The target is UPF0235 protein E3J72_14100, from a Planctomycetota bacterium.

Target sequence: MLEIRDSGRGIIIPVRATPGARRNAVLGLHGGRLKISVCAAPEGGKANKAVAGVLAKALRVRRSQVKLVTGETNRNKTFRVTGLTRDEIEARLNSL

Starting nanobody, numbered sequentially along the chain: EVQLVESGGGLVQAGGSLRLSCVASGIKIDTFVNAWYRQPPGNERDWVATINLFRTKYADSVKGRFTVSRDNAKNTLYLQMNSLEPEDTATYYCWDRKNNIWGQGTLVTVSS

Predicted structure:
Amino acid sequence: MLEIRDSGRGIIIPVRATPGARRNAVLGLHGGRLKISVCAAPEGGKANKAVAGVLAKALRVRRSQVKLVTGETNRNKTFRVTGLTRDEIEARLNSL
Amino acid sequence: EVQLVESGGGLVQAGGSLRLSCVASGIKIDTFVNAWYRQPPGNERDWVATINLFRTKYADSVKGRFTVSRDNAKNTLYLQMNSLEPEDTATYYCWDRKNNIWGQGTLVTVSS
């Protein structure tokens, strides 16, 4: 199951990133993390920006509402999302 | 082509158990919303159980007896049915929300 938490400053979403993939997409779950693929290469922070973009699009929020918190150089990342409740995030992700 | 195929149905005595499988081809079902429904003879299709990204949910009539799960490696949705009752007799269908597709169904008959 996907494990999200309320940090008091937004909702924390654990992500498993796959850079250099064929498409940008939410692919489902990997070990309690939201699996996200991106075409962007892993170097120079390009993959991190692309992953945040996919997440923002999936949640229908502005890019500025999605911030990388941990895992800058790790496939296992966490993002903070602001401007949505936990219930809104769950509903929007379940609608994919 | 995109298909869901249920299996594991059959005749079982009351109090018994069955495990249904739903194998997907042409799609991945491992990540989003999937459900089991059942259609008793001569009746409408009723919701049984749902698995989504965050939790499982059950109809009141099956809570504590049925368990829905997924196996990502096998692209398979499962329904474990324990303590079966004659009222559980139905054709069981799996459903994939994303593609809005149904399987062909598998018949479960529970005898007293």

Every structure and outcome here comes from a prediction model rather than a measurement, and real binding may differ.

Against the starting design, our first incumbent, L53→F/F54→Y likely loses on binding by a wide margin. In the incumbent, L53 of the binder's CDR2 rests on target L29 and L93, with backbone hydrogen bonds to L2 and N94. Its neighbor F54 lies against target L2, I4, E90, L93 and N94. The variant has no reliable pose, perhaps because a bulkier ring and an added hydroxyl don't fit this largely greasy patch.

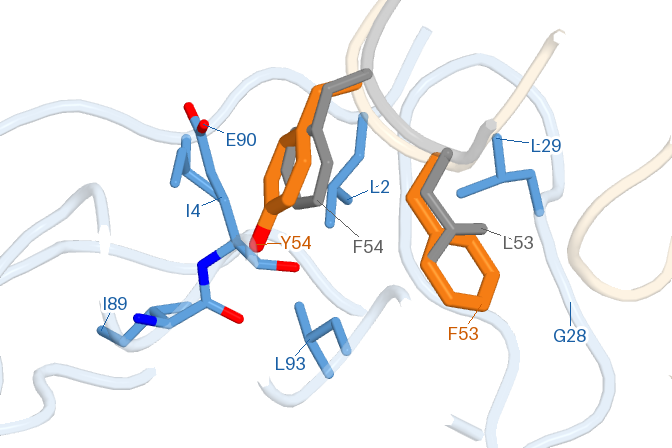
L53→F/F54→Y near target L2, I4, L29, E90 and L93, with old side chains in gray, new ones in orange and the target in blue. The close-ups each come from a single predicted structure, whose polar contacts are dashed; only those that persist from model to model count as bonds in the text.

F32→G/L53→T is predicted to destabilize the complex severely. The binder's F32, in CDR1, normally covers target V26 and L96. Glycine removes that ring, while threonine makes position 53 shorter and more polar. The model can't place this variant with confidence, plausibly because two hydrophobic contacts are stripped back at once.

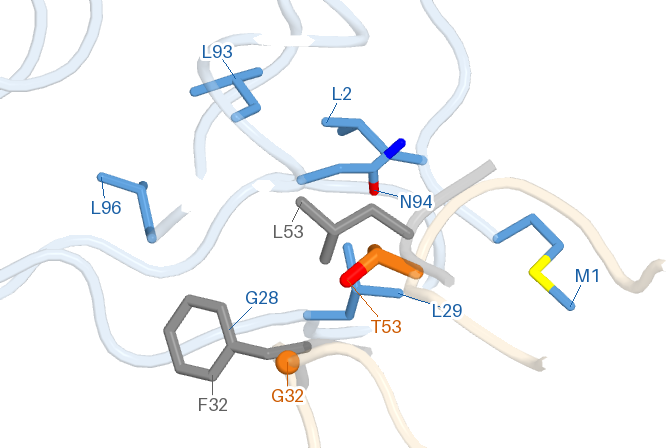
F32→G/L53→T laid onto the incumbent's pose, near target L2, L29, L93 and L96.

With the incumbent as the baseline, F32→Y/F54→T lowers predicted affinity. Y32 keeps target V26 and L96, adds L27 and G28, and hydrogen-bonds to the V26 backbone. T54 still meets target L2 and E90 and forms a hydrogen bond with N94, but no longer reaches I4 or L93. The binder's R97 also stops packing against target S95. The new polar bonds seem not to repay the lost packing.

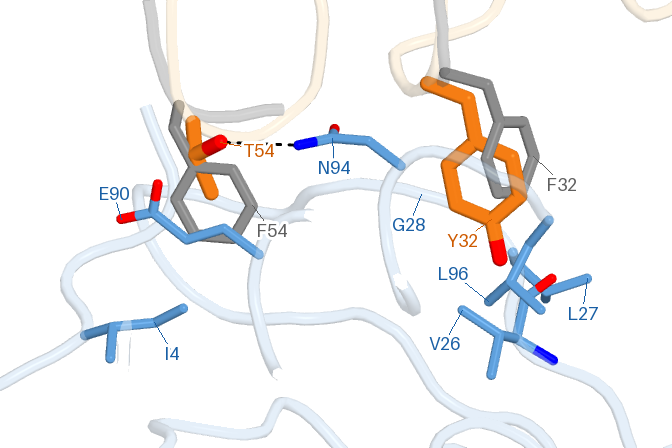
F32→Y/F54→T with target I4, V26, L27, G28, E90 and N94.

The N52→S/L53→E variant performs far worse than the incumbent in the model, and has no dependable pose. The binder's N52 ordinarily sits against target N94, and serine has less reach. Glutamate brings a charge to a spot between target L29 and L93, where shedding its water would probably be costly.

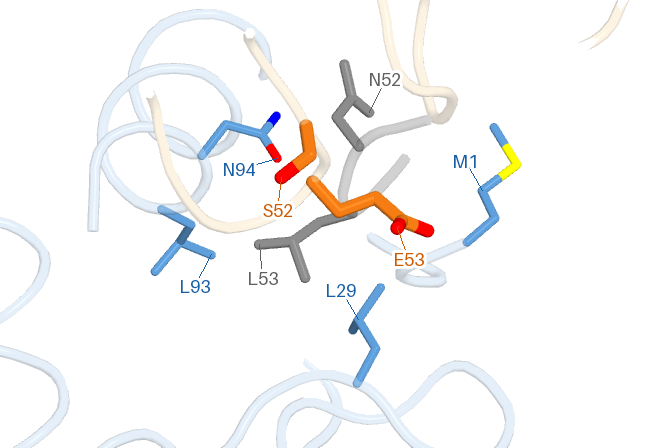
N52→S/L53→E beside target L29, L93 and N94.

The L53→D/T56→L variant is expected to bind much more weakly. The binder's T56 only grazes target M1, so there is little contact to lose there. No convincing complex emerges, and the likelier culprit is again an acid facing the target's leucines, though the two mutations aren't separated.

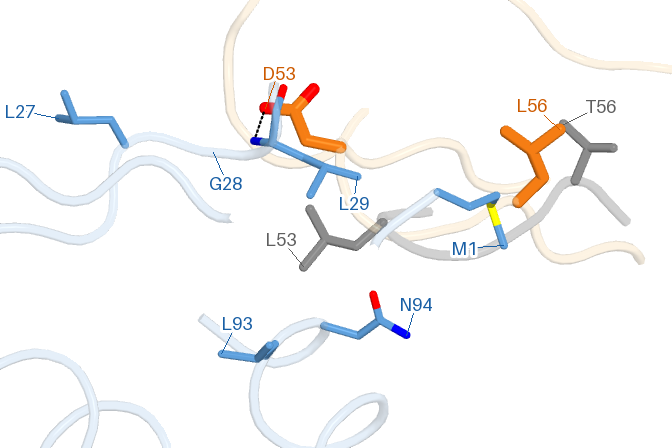
L53→D/T56→L near target M1, L29, L93 and N94.

V33→Q/R55→K likely loses to the incumbent on binding. The binder's V33 leans on target N94, whereas glutamine finds no lasting partner. R55 forms a salt bridge with target E90, but lysine, despite its matching charge, merely brushes M1. The packing of binder R97 on target S95 goes too.

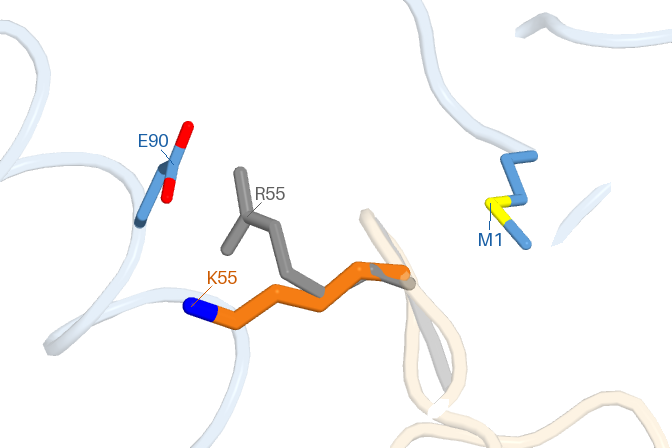
R55→K with target M1 and E90.

I51→N/L53→I is computed to destabilize the complex sharply, leaving no trustworthy pose. Asparagine replaces the binder's hydrophobic contact with target M1 by a polar group. Isoleucine is as greasy as leucine but branches closer to the backbone, which may disturb the hydrogen bonds made at position 53. Either change could be responsible.

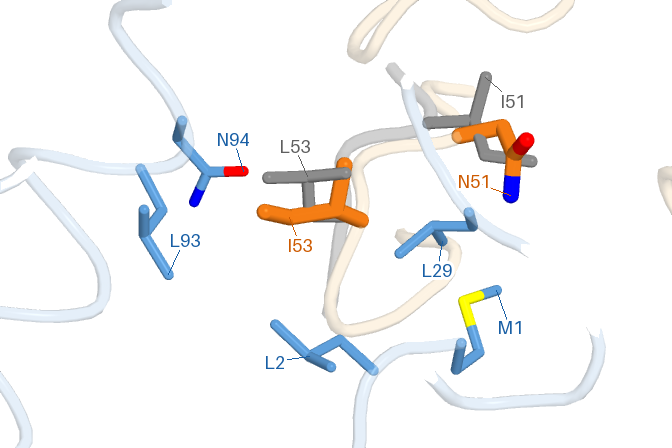
I51→N/L53→I near target M1, L2, L29, L93 and N94.

Relative to the incumbent, V33→T/R97→Y lowers expected affinity. Threonine is about the size of valine, yet makes only glancing contact with target N94. In CDR3, R97 had hydrogen-bonded to the backbone of target N94 and S95, and tyrosine just skims both. The binder's K98 picks up a contact with target L96, evidently not enough to compensate.

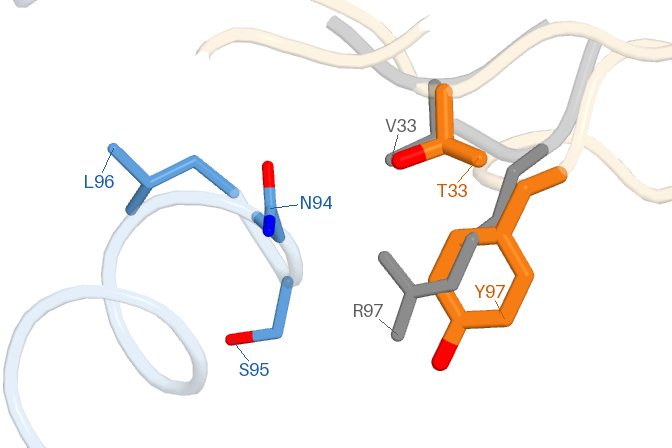
R97→Y/V33→T beside target N94, S95 and L96.

The R55→K/T56→E variant performs worse than the incumbent in the prediction. E56 settles against target M1 more closely than threonine did, but K55 hardly reaches M1 or E90. Both lysine variants lose the salt bridge, which suggests that arginine's length and broad, charged tip matter as well as its sign.

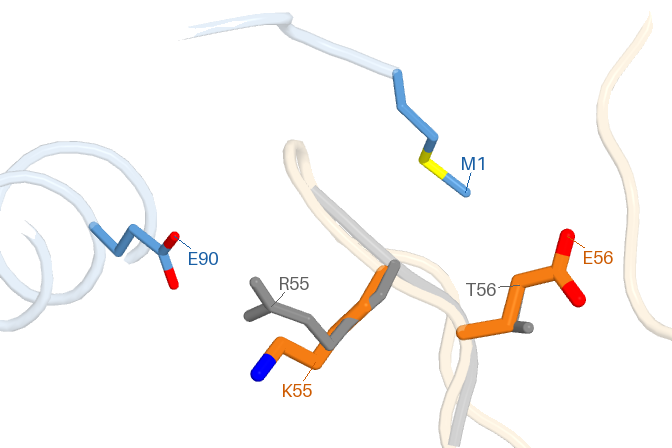
R55→K/T56→E with target M1 and E90.

The D30→Y/R97→Y variant is predicted to bind better, and becomes the incumbent. The binder's D30 had only a faint contact with target L27, and Y30 has no persistent one. Y97 gives up arginine's hydrogen bonds but lies against target S95. These contacts don't explain the gain. Since R97→Y also appeared in a losing variant, its companion mutation seems to matter, and those hydrogen bonds look dispensable.

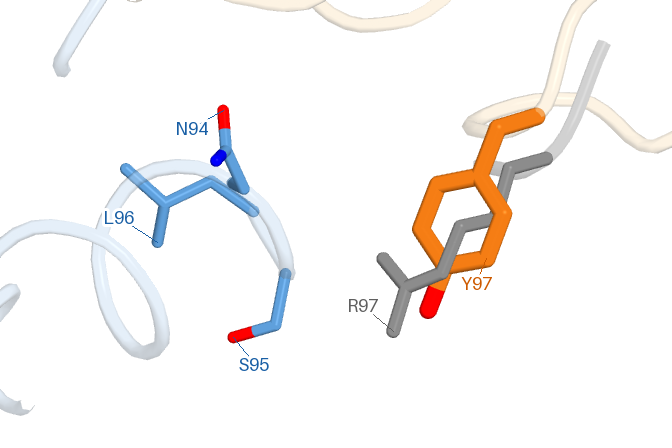
R97→Y beside target N94, S95 and L96.

Against this new incumbent, F32→L/F54→L likely loses heavily on binding. The binder's F32 now spans target V26, L27, G28 and L96, while F54 keeps its earlier partners. Leucine preserves the hydrophobic character at both sites, yet the pose becomes uncertain. At least one site probably needs the broad, flat face of a ring.

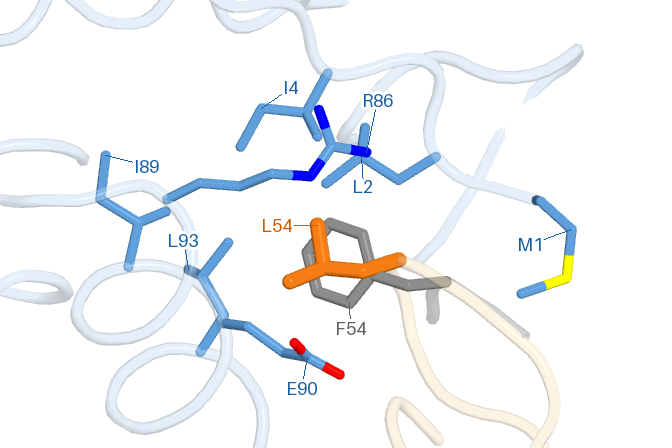
F54→L near target L2, I4, E90 and L93.

N52→F/F54→Q is expected to destabilize the complex greatly. It puts a large ring where the binder's asparagine met target N94, and a polar amide where its phenylalanine met target L2, I4 and L93. No clear binding mode survives, so a ring elsewhere in the loop apparently can't stand in for F54.

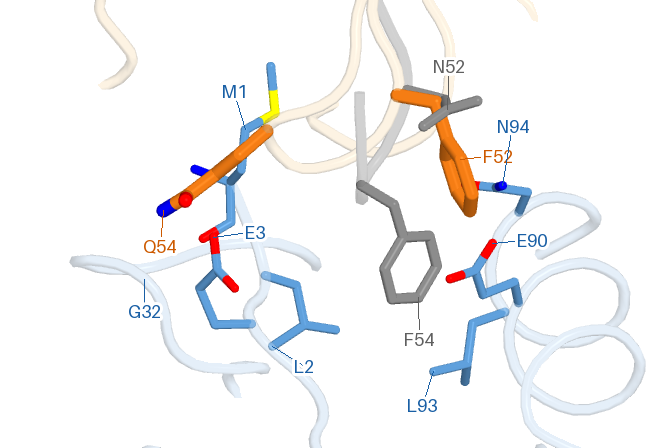
N52→F/F54→Q laid onto the incumbent's pose, near target L2, E90, L93 and N94.

Compared with the incumbent, F54→V/K98→Y lowers modelled affinity steeply, with no credible pose. Valine is probably too short to bridge from target L2 and I4 to the helix carrying E90 and L93. Tyrosine also replaces the flexible binder lysine that rested on target L96, so the blame may be shared.

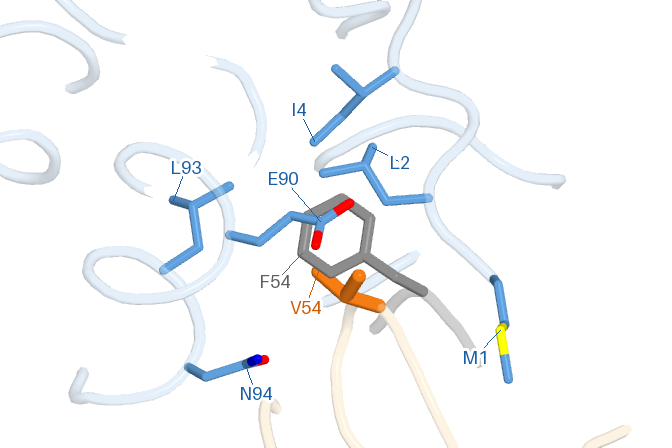
F54→V near target L2, I4, E90, L93 and N94.

The T56→A/K98→R variant performs better than the incumbent in the model and takes its place, retaining Y30 and Y97. Like threonine, A56 only grazes target M1, and like lysine, R98 lies on target L96. Arginine may offer that leucine a broader surface, but the contacts reveal no clear cause, and neither mutation is tested alone.

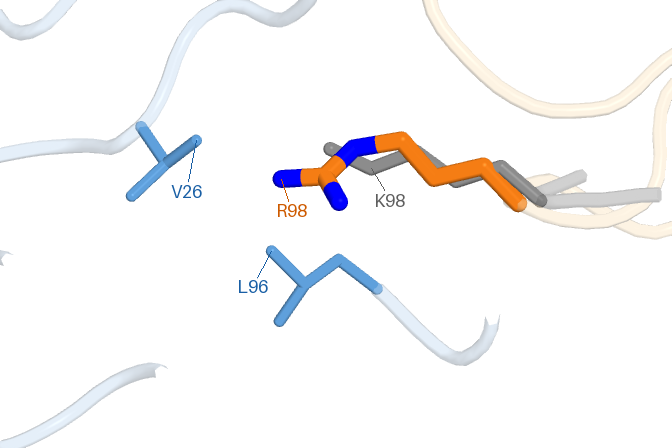
K98→R with target V26 and L96.

The F54→Y/Y97→M variant is predicted to bind far worse. Methionine removes the binder ring that lay on target S95, and tyrosine adds a hydroxyl to the ring facing target L2, I4 and L93. As with the earlier Y54 variant, the model finds no firm placement, hinting that this patch has no room or partner for the hydroxyl.

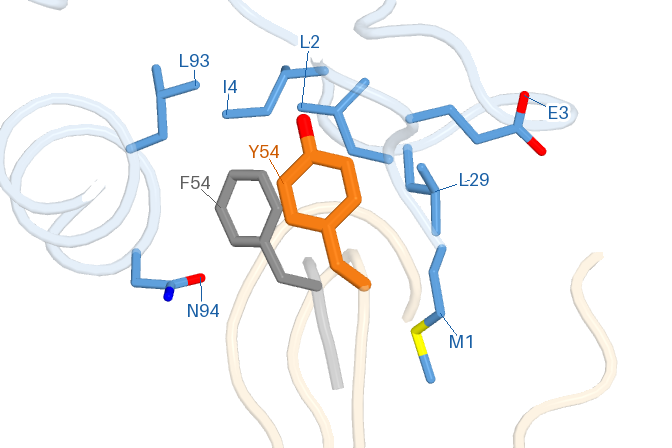
F54→Y laid onto the incumbent's pose, near target L2, I4, L93 and N94.

L53→V/Y97→L likely falls far behind the incumbent on binding. By now the binder's L53 nestles against target L2 and N94 and still makes its backbone hydrogen bonds, while Y97 covers target S95. Both replacements are hydrophobic, yet the pose is unresolved. Every substitution at 53 has fared badly, suggesting that leucine's shape matters, although each came with a second mutation.

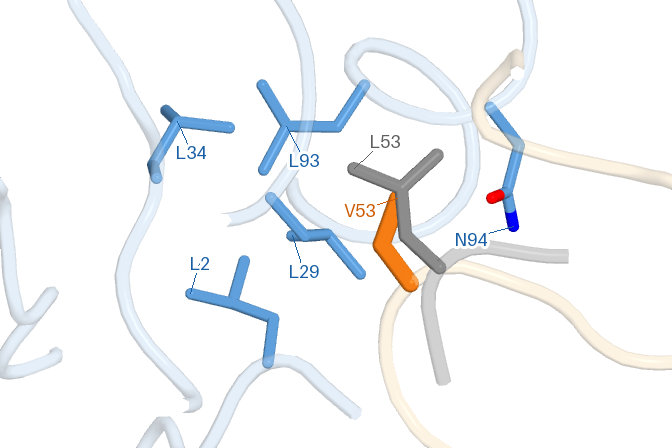
L53→V near target L2, L29, L93 and N94.

T31→I/V33→D is predicted to destabilize the complex badly. In the incumbent, the binder's T31 hydrogen-bonds to the backbone of target L27, lies along G28 and L29, and pairs backbone to backbone with L29. Isoleucine has no hydroxyl to offer, and aspartate puts a charge where V33 met target N94. Either could explain why the model settles on no pose.

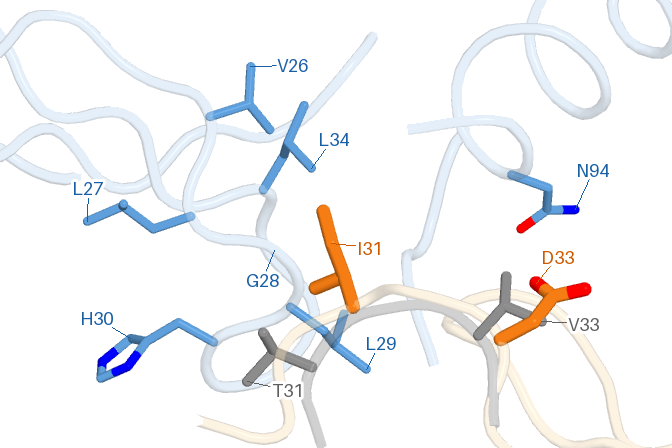
T31→I/V33→D laid onto the incumbent's pose, near target L27, G28, L29 and N94.

The best design overall carries D30→Y/T56→A/R97→Y/K98→R. It has a confidently modelled interface and is predicted to bind far better than the start.

Its sequence: EVQLVESGGGLVQAGGSLRLSCVASGIKIYTFVNAWYRQPPGNERDWVATINLFRAKYADSVKGRFTVSRDNAKNTLYLQMNSLEPEDTATYYCWDYRNNIWGQGTLVTVSS

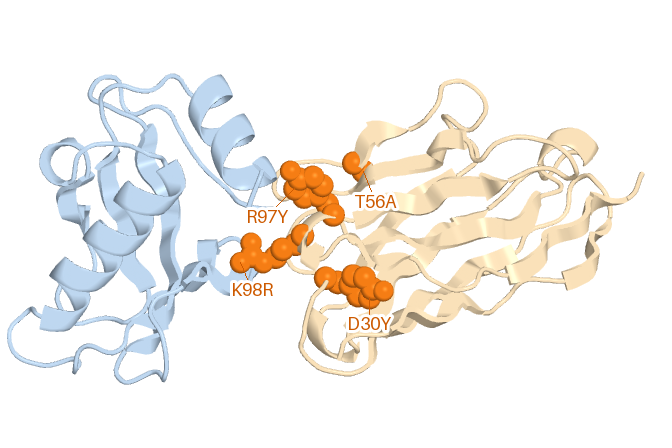
The whole final complex, with the target in pale blue, the binder in pale orange and the side chains that differ from the start as orange spheres.

For this target, the predictions favor a hydrophobic CDR2 held in place by backbone hydrogen bonds. That means leucine at binder position 53, bonded to target L2 and N94, and phenylalanine at 54, spanning target L2, I4 and the E90–N94 stretch of helix. Around them, the favored design keeps I51 on target M1, N52 on target N94, and an arginine at 55 for the salt bridge to target E90.

In CDR1, the predictions favor threonine at 31 along the target's L27–L29 strand, an aromatic ring at 32 over target V26 and L96, and valine at 33 against target N94. The gains come at the margins, with Y97 on target S95 and R98 on target L96, accompanied by Y30 and A56, which make little or no contact. All mutations were made in pairs, so these individual preferences remain inferences. The changes to avoid, on this evidence, are replacing binder L53 or F54, even with close relatives, putting polar or charged residues at 33, and swapping R55 for lysine.